# Mutating a nanobody against YbeY

The surface this nanobody covered on its target had two parts: a stretch of β-sheet, where aromatic and aliphatic side chains lay beside acidic ones, and a neighboring helix bearing arginines and an isoleucine. The target was the endoribonuclease YbeY from a candidate division WOR-3 bacterium. Every complex described here was modeled, and every binding outcome was predicted rather than measured.

Target sequence: MKIRVIEYGKVKLSPTFKKRIKNLLESLLRKENHRLEELNVIFTTDNRVKRINKTFLGKNKPTDVLSFNLDAVGEIYISVDTARKKAKEYGFDAEYEMARYCIHGLLHIIGYDHKDKSKASLMEKKEEEYLALWRNS

Starting nanobody: EVQLVESGGGVVQPGGSLRLSCAASGSLSDVFRMAWYRQAPGKQRELVALITKFGGTSSADSVKGRFTISRVNAKDTVYLQMNSLRPEDTALYYCYMLDFTPTDVEDYWGQGTLVTVSS

Residues are numbered sequentially along each chain, not by an antibody scheme. At the start, the binder's Asp30 and Phe32 in CDR1, Lys53 in CDR2 and Phe100 in CDR3 gathered around target Tyr8. CDR2 also hydrogen-bonded to target Asp71 and Glu75, and the CDR3 backbone to target Arg48 and Arg51. Each mutant was made from the best design so far, the incumbent, and compared with it.

Mutant 1. With D107E in CDR3, predicted affinity fell. Binder Asp107 had only grazed target Arg51, and the longer glutamate found no lasting partner. Binder Leu98 gained a contact with target Thr55, so the contacts did not explain the loss.

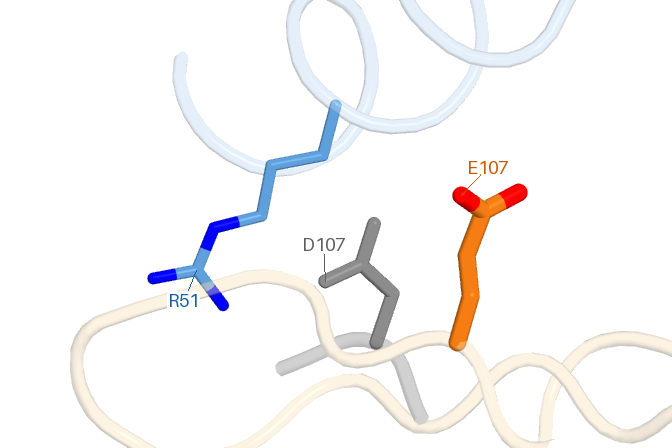
D107E near target Arg51, with the old side chain in gray, the new one in orange and the target in blue. Here and below, any dashes link polar atoms that lie close in one sampled model; the discussion ignores those that don't recur across predictions.

Mutant 2. L50F in CDR2 made modeled binding weaker. Binder Leu50 had rested against target Phe56, whereas the phenylalanine lay against target Leu70. Both side chains are hydrophobic, so the difficulty may have been the ring's size or shape.

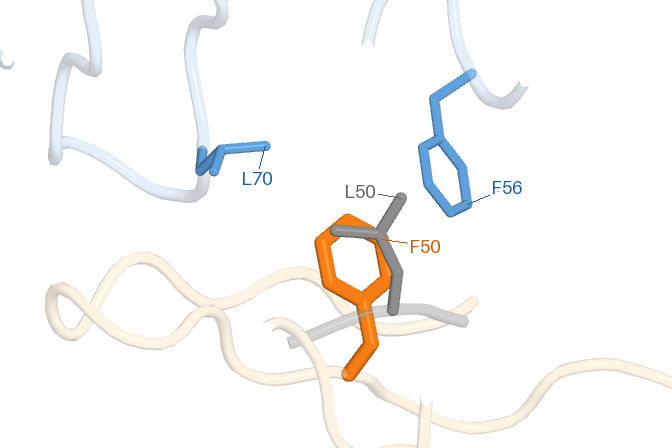
L50F with target Phe56 and Leu70.

Mutant 3. For F32W in CDR1 with D107Y in CDR3, the prediction was essentially no change. Binder Phe32 had touched target Tyr8, Ile52 and Tyr77. In a shifted pose, the tryptophan met target Ile6, Asn40 and Ile42 and hydrogen-bonded to Tyr77, while binder Tyr107 reached target Thr55. Binder Asp30 let go of target Tyr8, and binder Thr52 moved its hydrogen bond from target Glu75 to Glu38. Gains and losses apparently canceled, and the starting design remained the incumbent.

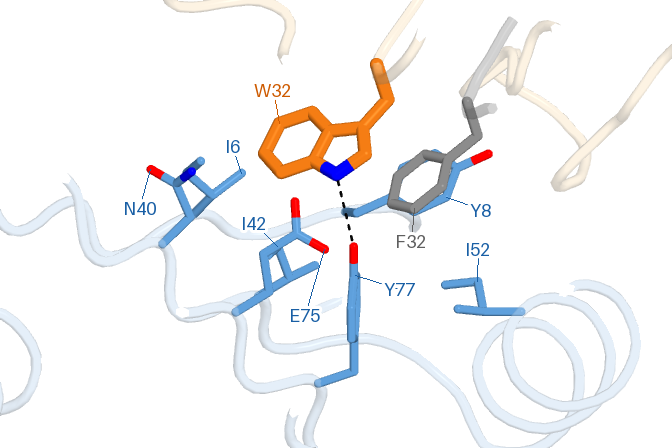
F32W among target Ile6, Tyr8, Asn40, Ile42, Ile52 and Tyr77.

Mutant 4. When the binder took on F100M and D104E in CDR3, its predicted engagement was impaired. Binder Phe100 had spanned target Tyr8, Arg48 and Ile52, but the slimmer methionine kept only Tyr8. Neither acid at binder position 104 made a lasting contact, which pointed to the missing ring, although the mutations were not tested separately.

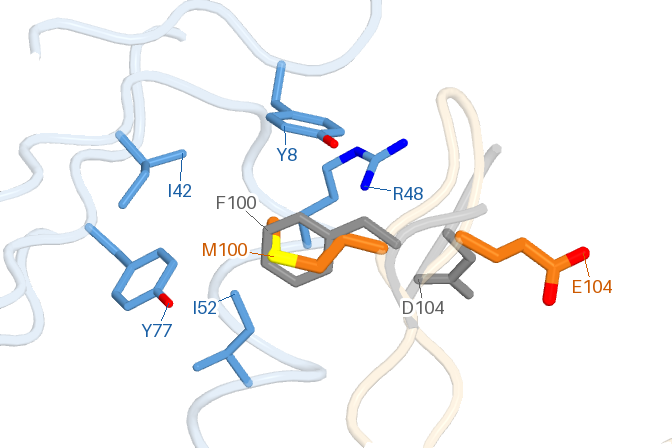
F100M and D104E with target Tyr8, Ile42, Arg48, Ile52 and Tyr77.

Mutant 5. Between the incumbent and a mutant carrying S58G in CDR2 and L98F in CDR3, the better predicted binder was the mutant, by a wide margin. Binder Leu98 had only brushed target Arg51 and Thr55, whereas the phenylalanine settled on Ile52 of that helix. Binder Gly58, like the serine before it, scarcely reached the target. The pose shifted: binder Asp30 and Phe32 left target Tyr8, binder framework residue Leu47 met target Phe68 and Leu70, and binder Leu50 also reached target Phe68. Covering this hydrophobic patch plausibly drove the gain, though neither mutation could be credited alone. Both were carried forward.

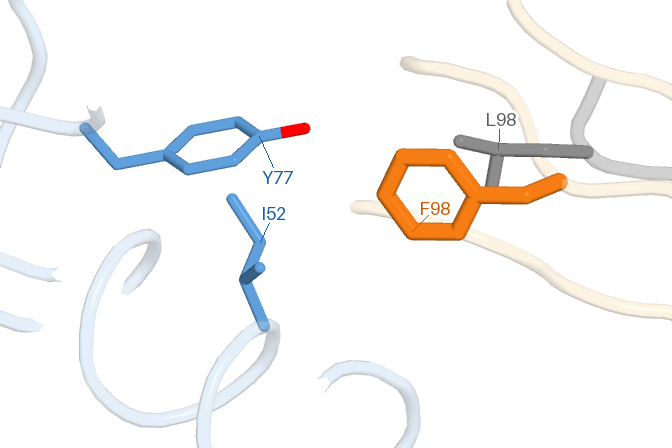
L98F with target Ile52 and Tyr77.

Mutant 6. With F32L and D107Y, predicted affinity fell far below that of the new incumbent. Binder Phe32 had been resting on target Ile42, with binder Asp107 just grazing target Thr55. The mutant could not be placed reliably on the target, leaving no contacts to interpret.

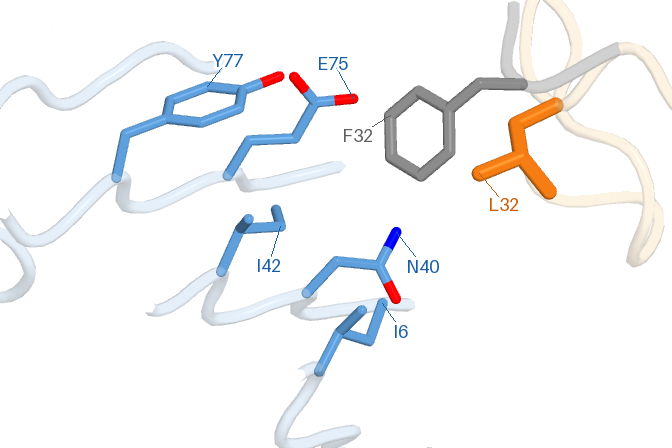
F32L with target Ile6, Asn40, Ile42, Glu75 and Tyr77.

Mutant 7. T52R in CDR2 and D104Q in CDR3 made computed binding much weaker. In the incumbent, binder Thr52 hydrogen-bonded to target Glu38, and binder Asp104 formed a salt bridge with target Arg51. Arginine may have been too long despite the nearby acids, and glutamine lacked the charge for that bridge. With no dependable pose for the mutant, both ideas remained conjecture.

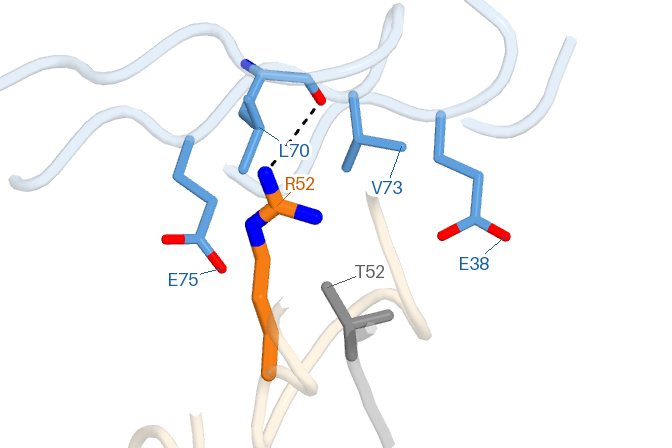
T52R with target Glu38, Leu70, Val73 and Glu75.

Mutant 8. The prediction for F32L with G58R was a large loss. Binder residue 32 moved from target Ile42 to Tyr8 and Ile52, and the arginine lay against target Leu70 and Asp71, which glycine had hardly touched. The binder shifted, giving up the salt bridge from its Arg33 to target Glu75 and the hold of its Leu47 on target Phe68 and Leu70. New hydrogen bonds to target Tyr8 and Arg4 apparently could not compensate.

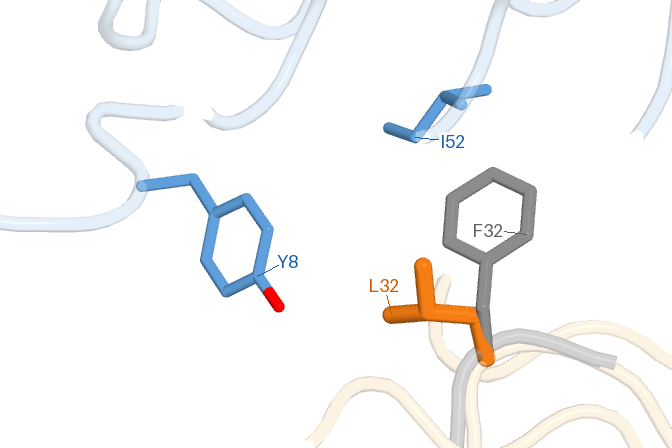
F32L with target Tyr8 and Ile52.

Mutant 9. Once the binder took on V105P in CDR3, its modeled engagement was severely impaired. The valine had sat against target Arg51 and Ile52, with a backbone hydrogen bond to Arg51, while the proline touched target Tyr8 instead. Binder Pro102 lost its backbone bond to target Arg48, and binder Asp104 its salt bridge to target Arg51. Proline's restricted backbone probably reshaped the loop along the helix, outweighing contacts gained elsewhere.

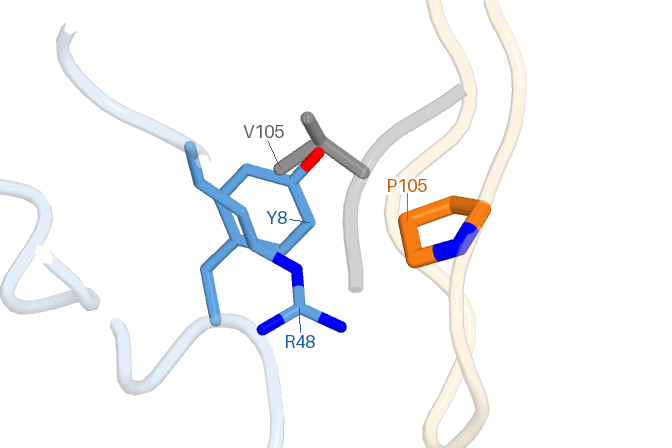
V105P with target Tyr8 and Arg48.

Mutant 10. Of the incumbent and the CDR1 mutant R33W, the incumbent was predicted to bind far better. Binder Arg33 had lain against target Phe56 and Phe68, formed a salt bridge with Glu75 and hydrogen-bonded to Tyr77. Tryptophan kept only Phe56, and in the altered pose binder Leu47 and Leu50 came off target Phe68. This mixed aromatic and acidic site seemed to suit a long side chain with a positive tip.

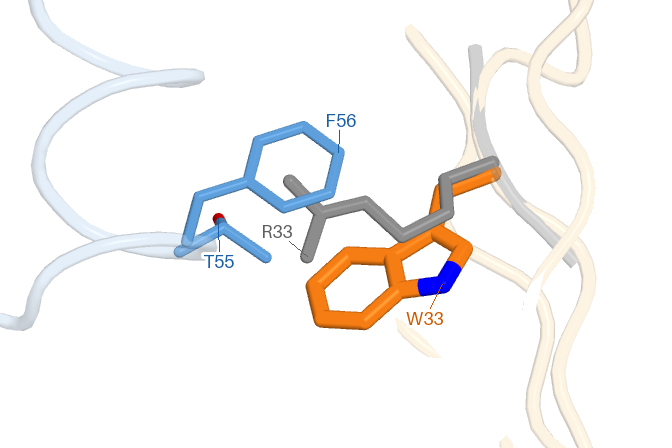
R33W with target Thr55 and Phe56.

Mutant 11. With G58L and D107F, expected affinity dropped steeply. Binder Gly58 had skimmed target Leu70, Asp71 and Val73, and binder Asp107 had skimmed target Thr55. The mutant gave no trustworthy pose. Crowding at position 58 would fit the serine, glycine and arginine results too, but that position was never changed alone.

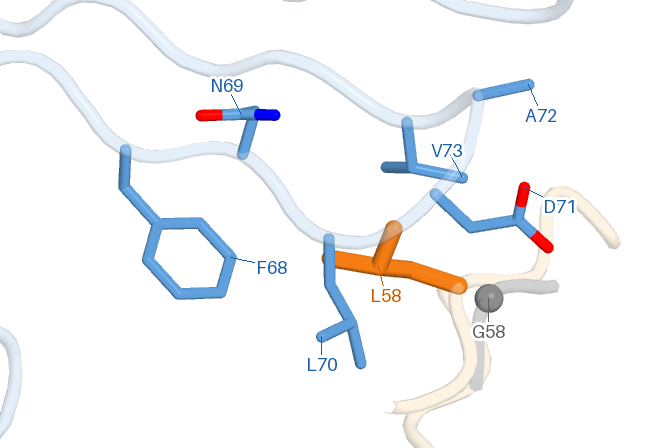
G58L beside the target segment from Phe68 to Val73.

Mutant 12. F54L in CDR2 made predicted binding much weaker. Binder Phe54 had stretched across target Arg4, Ile6, Glu38 and Asn40, whereas leucine reached only Arg4 and Glu38. Some contacts appeared elsewhere, but binder Pro102 lost its backbone bond to target Arg48. A flat ring presumably covered these strands better than a smaller, branched side chain.

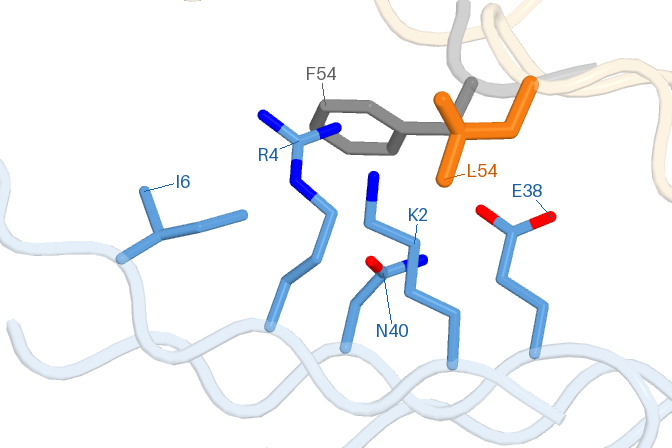
F54L with target Lys2, Arg4, Ile6, Glu38 and Asn40.

Mutant 13. The prediction for S59F in CDR2 was a gain. The serine had made only glancing contact with target Leu70 and Asp71, while the phenylalanine formed a backbone hydrogen bond to Asp71. Binder Phe32, Phe100 and Val105 added contacts with target Asn40, Tyr77 and Tyr8, respectively. The new ring showed no packing of its own against the target, so it may have helped indirectly, by adjusting how the binder sat. This mutant became the incumbent.

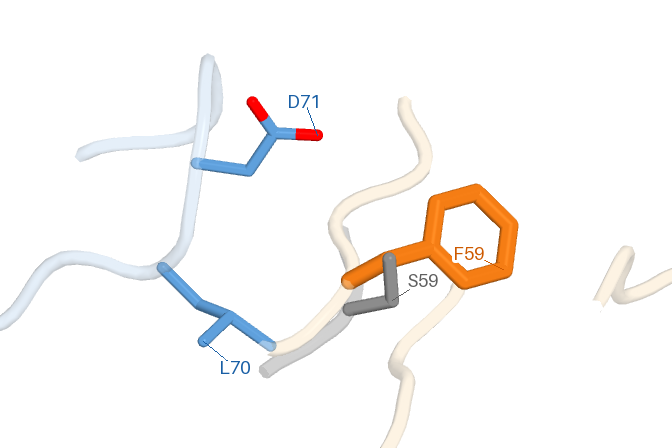
S59F with target Leu70 and Asp71.

Mutant 14. When the binder took on G55H in CDR2, its predicted engagement was preserved. Glycine and histidine alike were barely within reach of target Glu38, suggesting a position with room to spare and little to grip. The mutation was not kept.

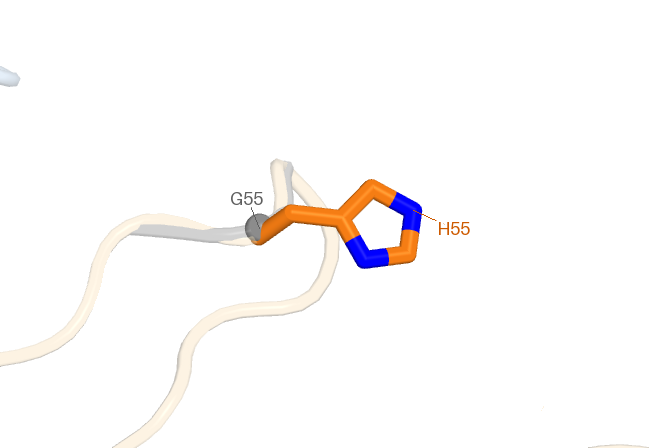
G55H, with no target residue close enough to be drawn.

Mutant 15. Between the incumbent and a mutant carrying L50Y and F100Y, the prediction strongly favored the incumbent. Binder Leu50 had nestled against target Phe68, Leu70 and Val73, and binder Phe100 against target Tyr8, Ile42 and Tyr77. No convincing pose emerged for the mutant. Burying a hydroxyl at either site could have been costly, and L50F had already suggested that a ring fitted poorly at position 50, but the two effects could not be separated.

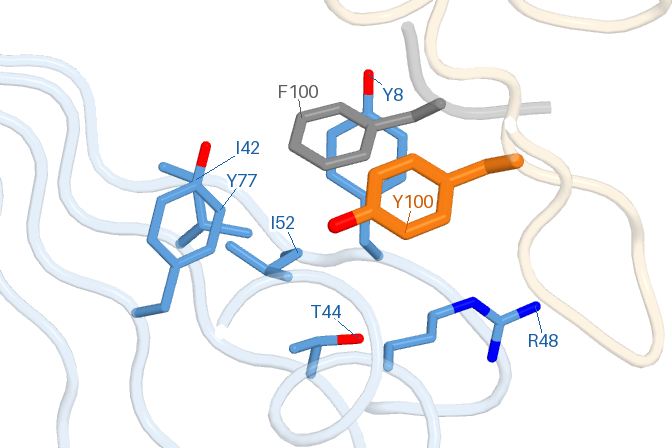
F100Y with target Tyr8, Ile42, Arg48, Ile52 and Tyr77.

Mutant 16. With F54E, predicted affinity fell. Glutamate kept the ring's contacts with target Arg4 and Glu38 and added a salt bridge to Arg4, but gave up target Ile6 and Asn40, just as leucine had. Binder Phe59 also lost its backbone bond to target Asp71. The charge pair apparently did not repay the lost coverage.

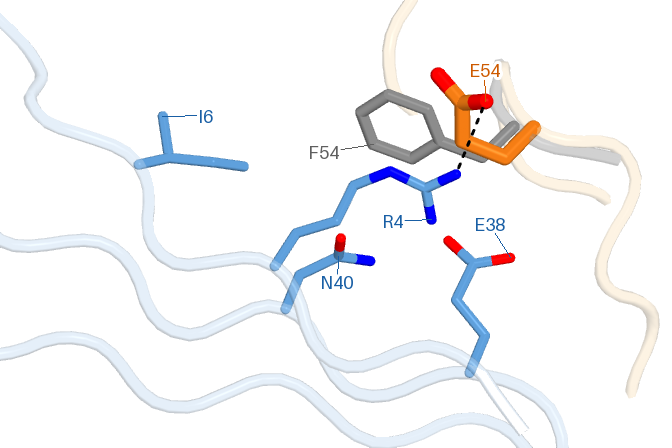
F54E with target Arg4, Ile6, Glu38 and Asn40.

The best design overall was mutant 13, carrying S58G, S59F and L98F. It was predicted to bind far better than the starting nanobody, and its interface was modeled with confidence.

Final sequence: EVQLVESGGGVVQPGGSLRLSCAASGSLSDVFRMAWYRQAPGKQRELVALITKFGGTGFADSVKGRFTISRVNAKDTVYLQMNSLRPEDTALYYCYMFDFTPTDVEDYWGQGTLVTVSS

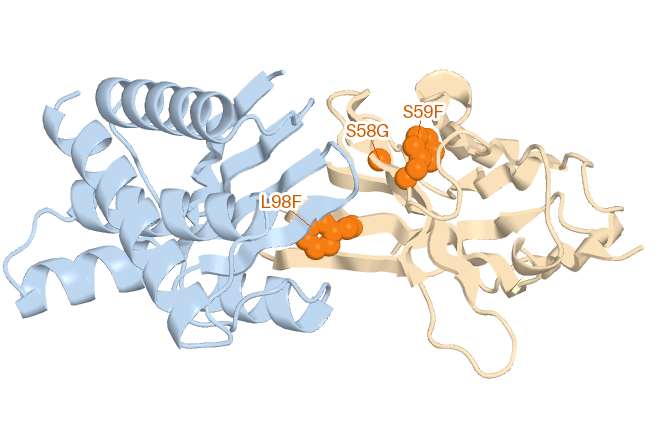
The final complex, with the target in pale blue, the binder in pale orange and the changes S58G, S59F and L98F as orange spheres.

On this target, the predictions favored broad hydrophobic coverage. The binder's Leu47 and Leu50 covered target Phe68 and Leu70, its Phe54 spanned the strands around target Ile6 and Asn40, its Phe98 met target Ile52 and Thr55, and its Phe100 lay among target Tyr8, Ile42 and Tyr77. Glycine at binder position 58, which arrived together with Phe98, and phenylalanine at 59 belonged to the same favored arrangement.

The predictions also favored matched polar partners: binder Arg33 for target Glu75, binder Thr52 for target Glu38 and binder Asp104 for target Arg51, with binder Val105 tucked against the helix. They argued against replacing the binder's Phe54 with leucine or glutamate, and against a ring at 50, tryptophan at 33, proline at 105 or glutamate at 107. Less certainly, because the evidence came from paired mutations, they disfavored leucine at 32, bulk at 52 or 58, and methionine or tyrosine at 100.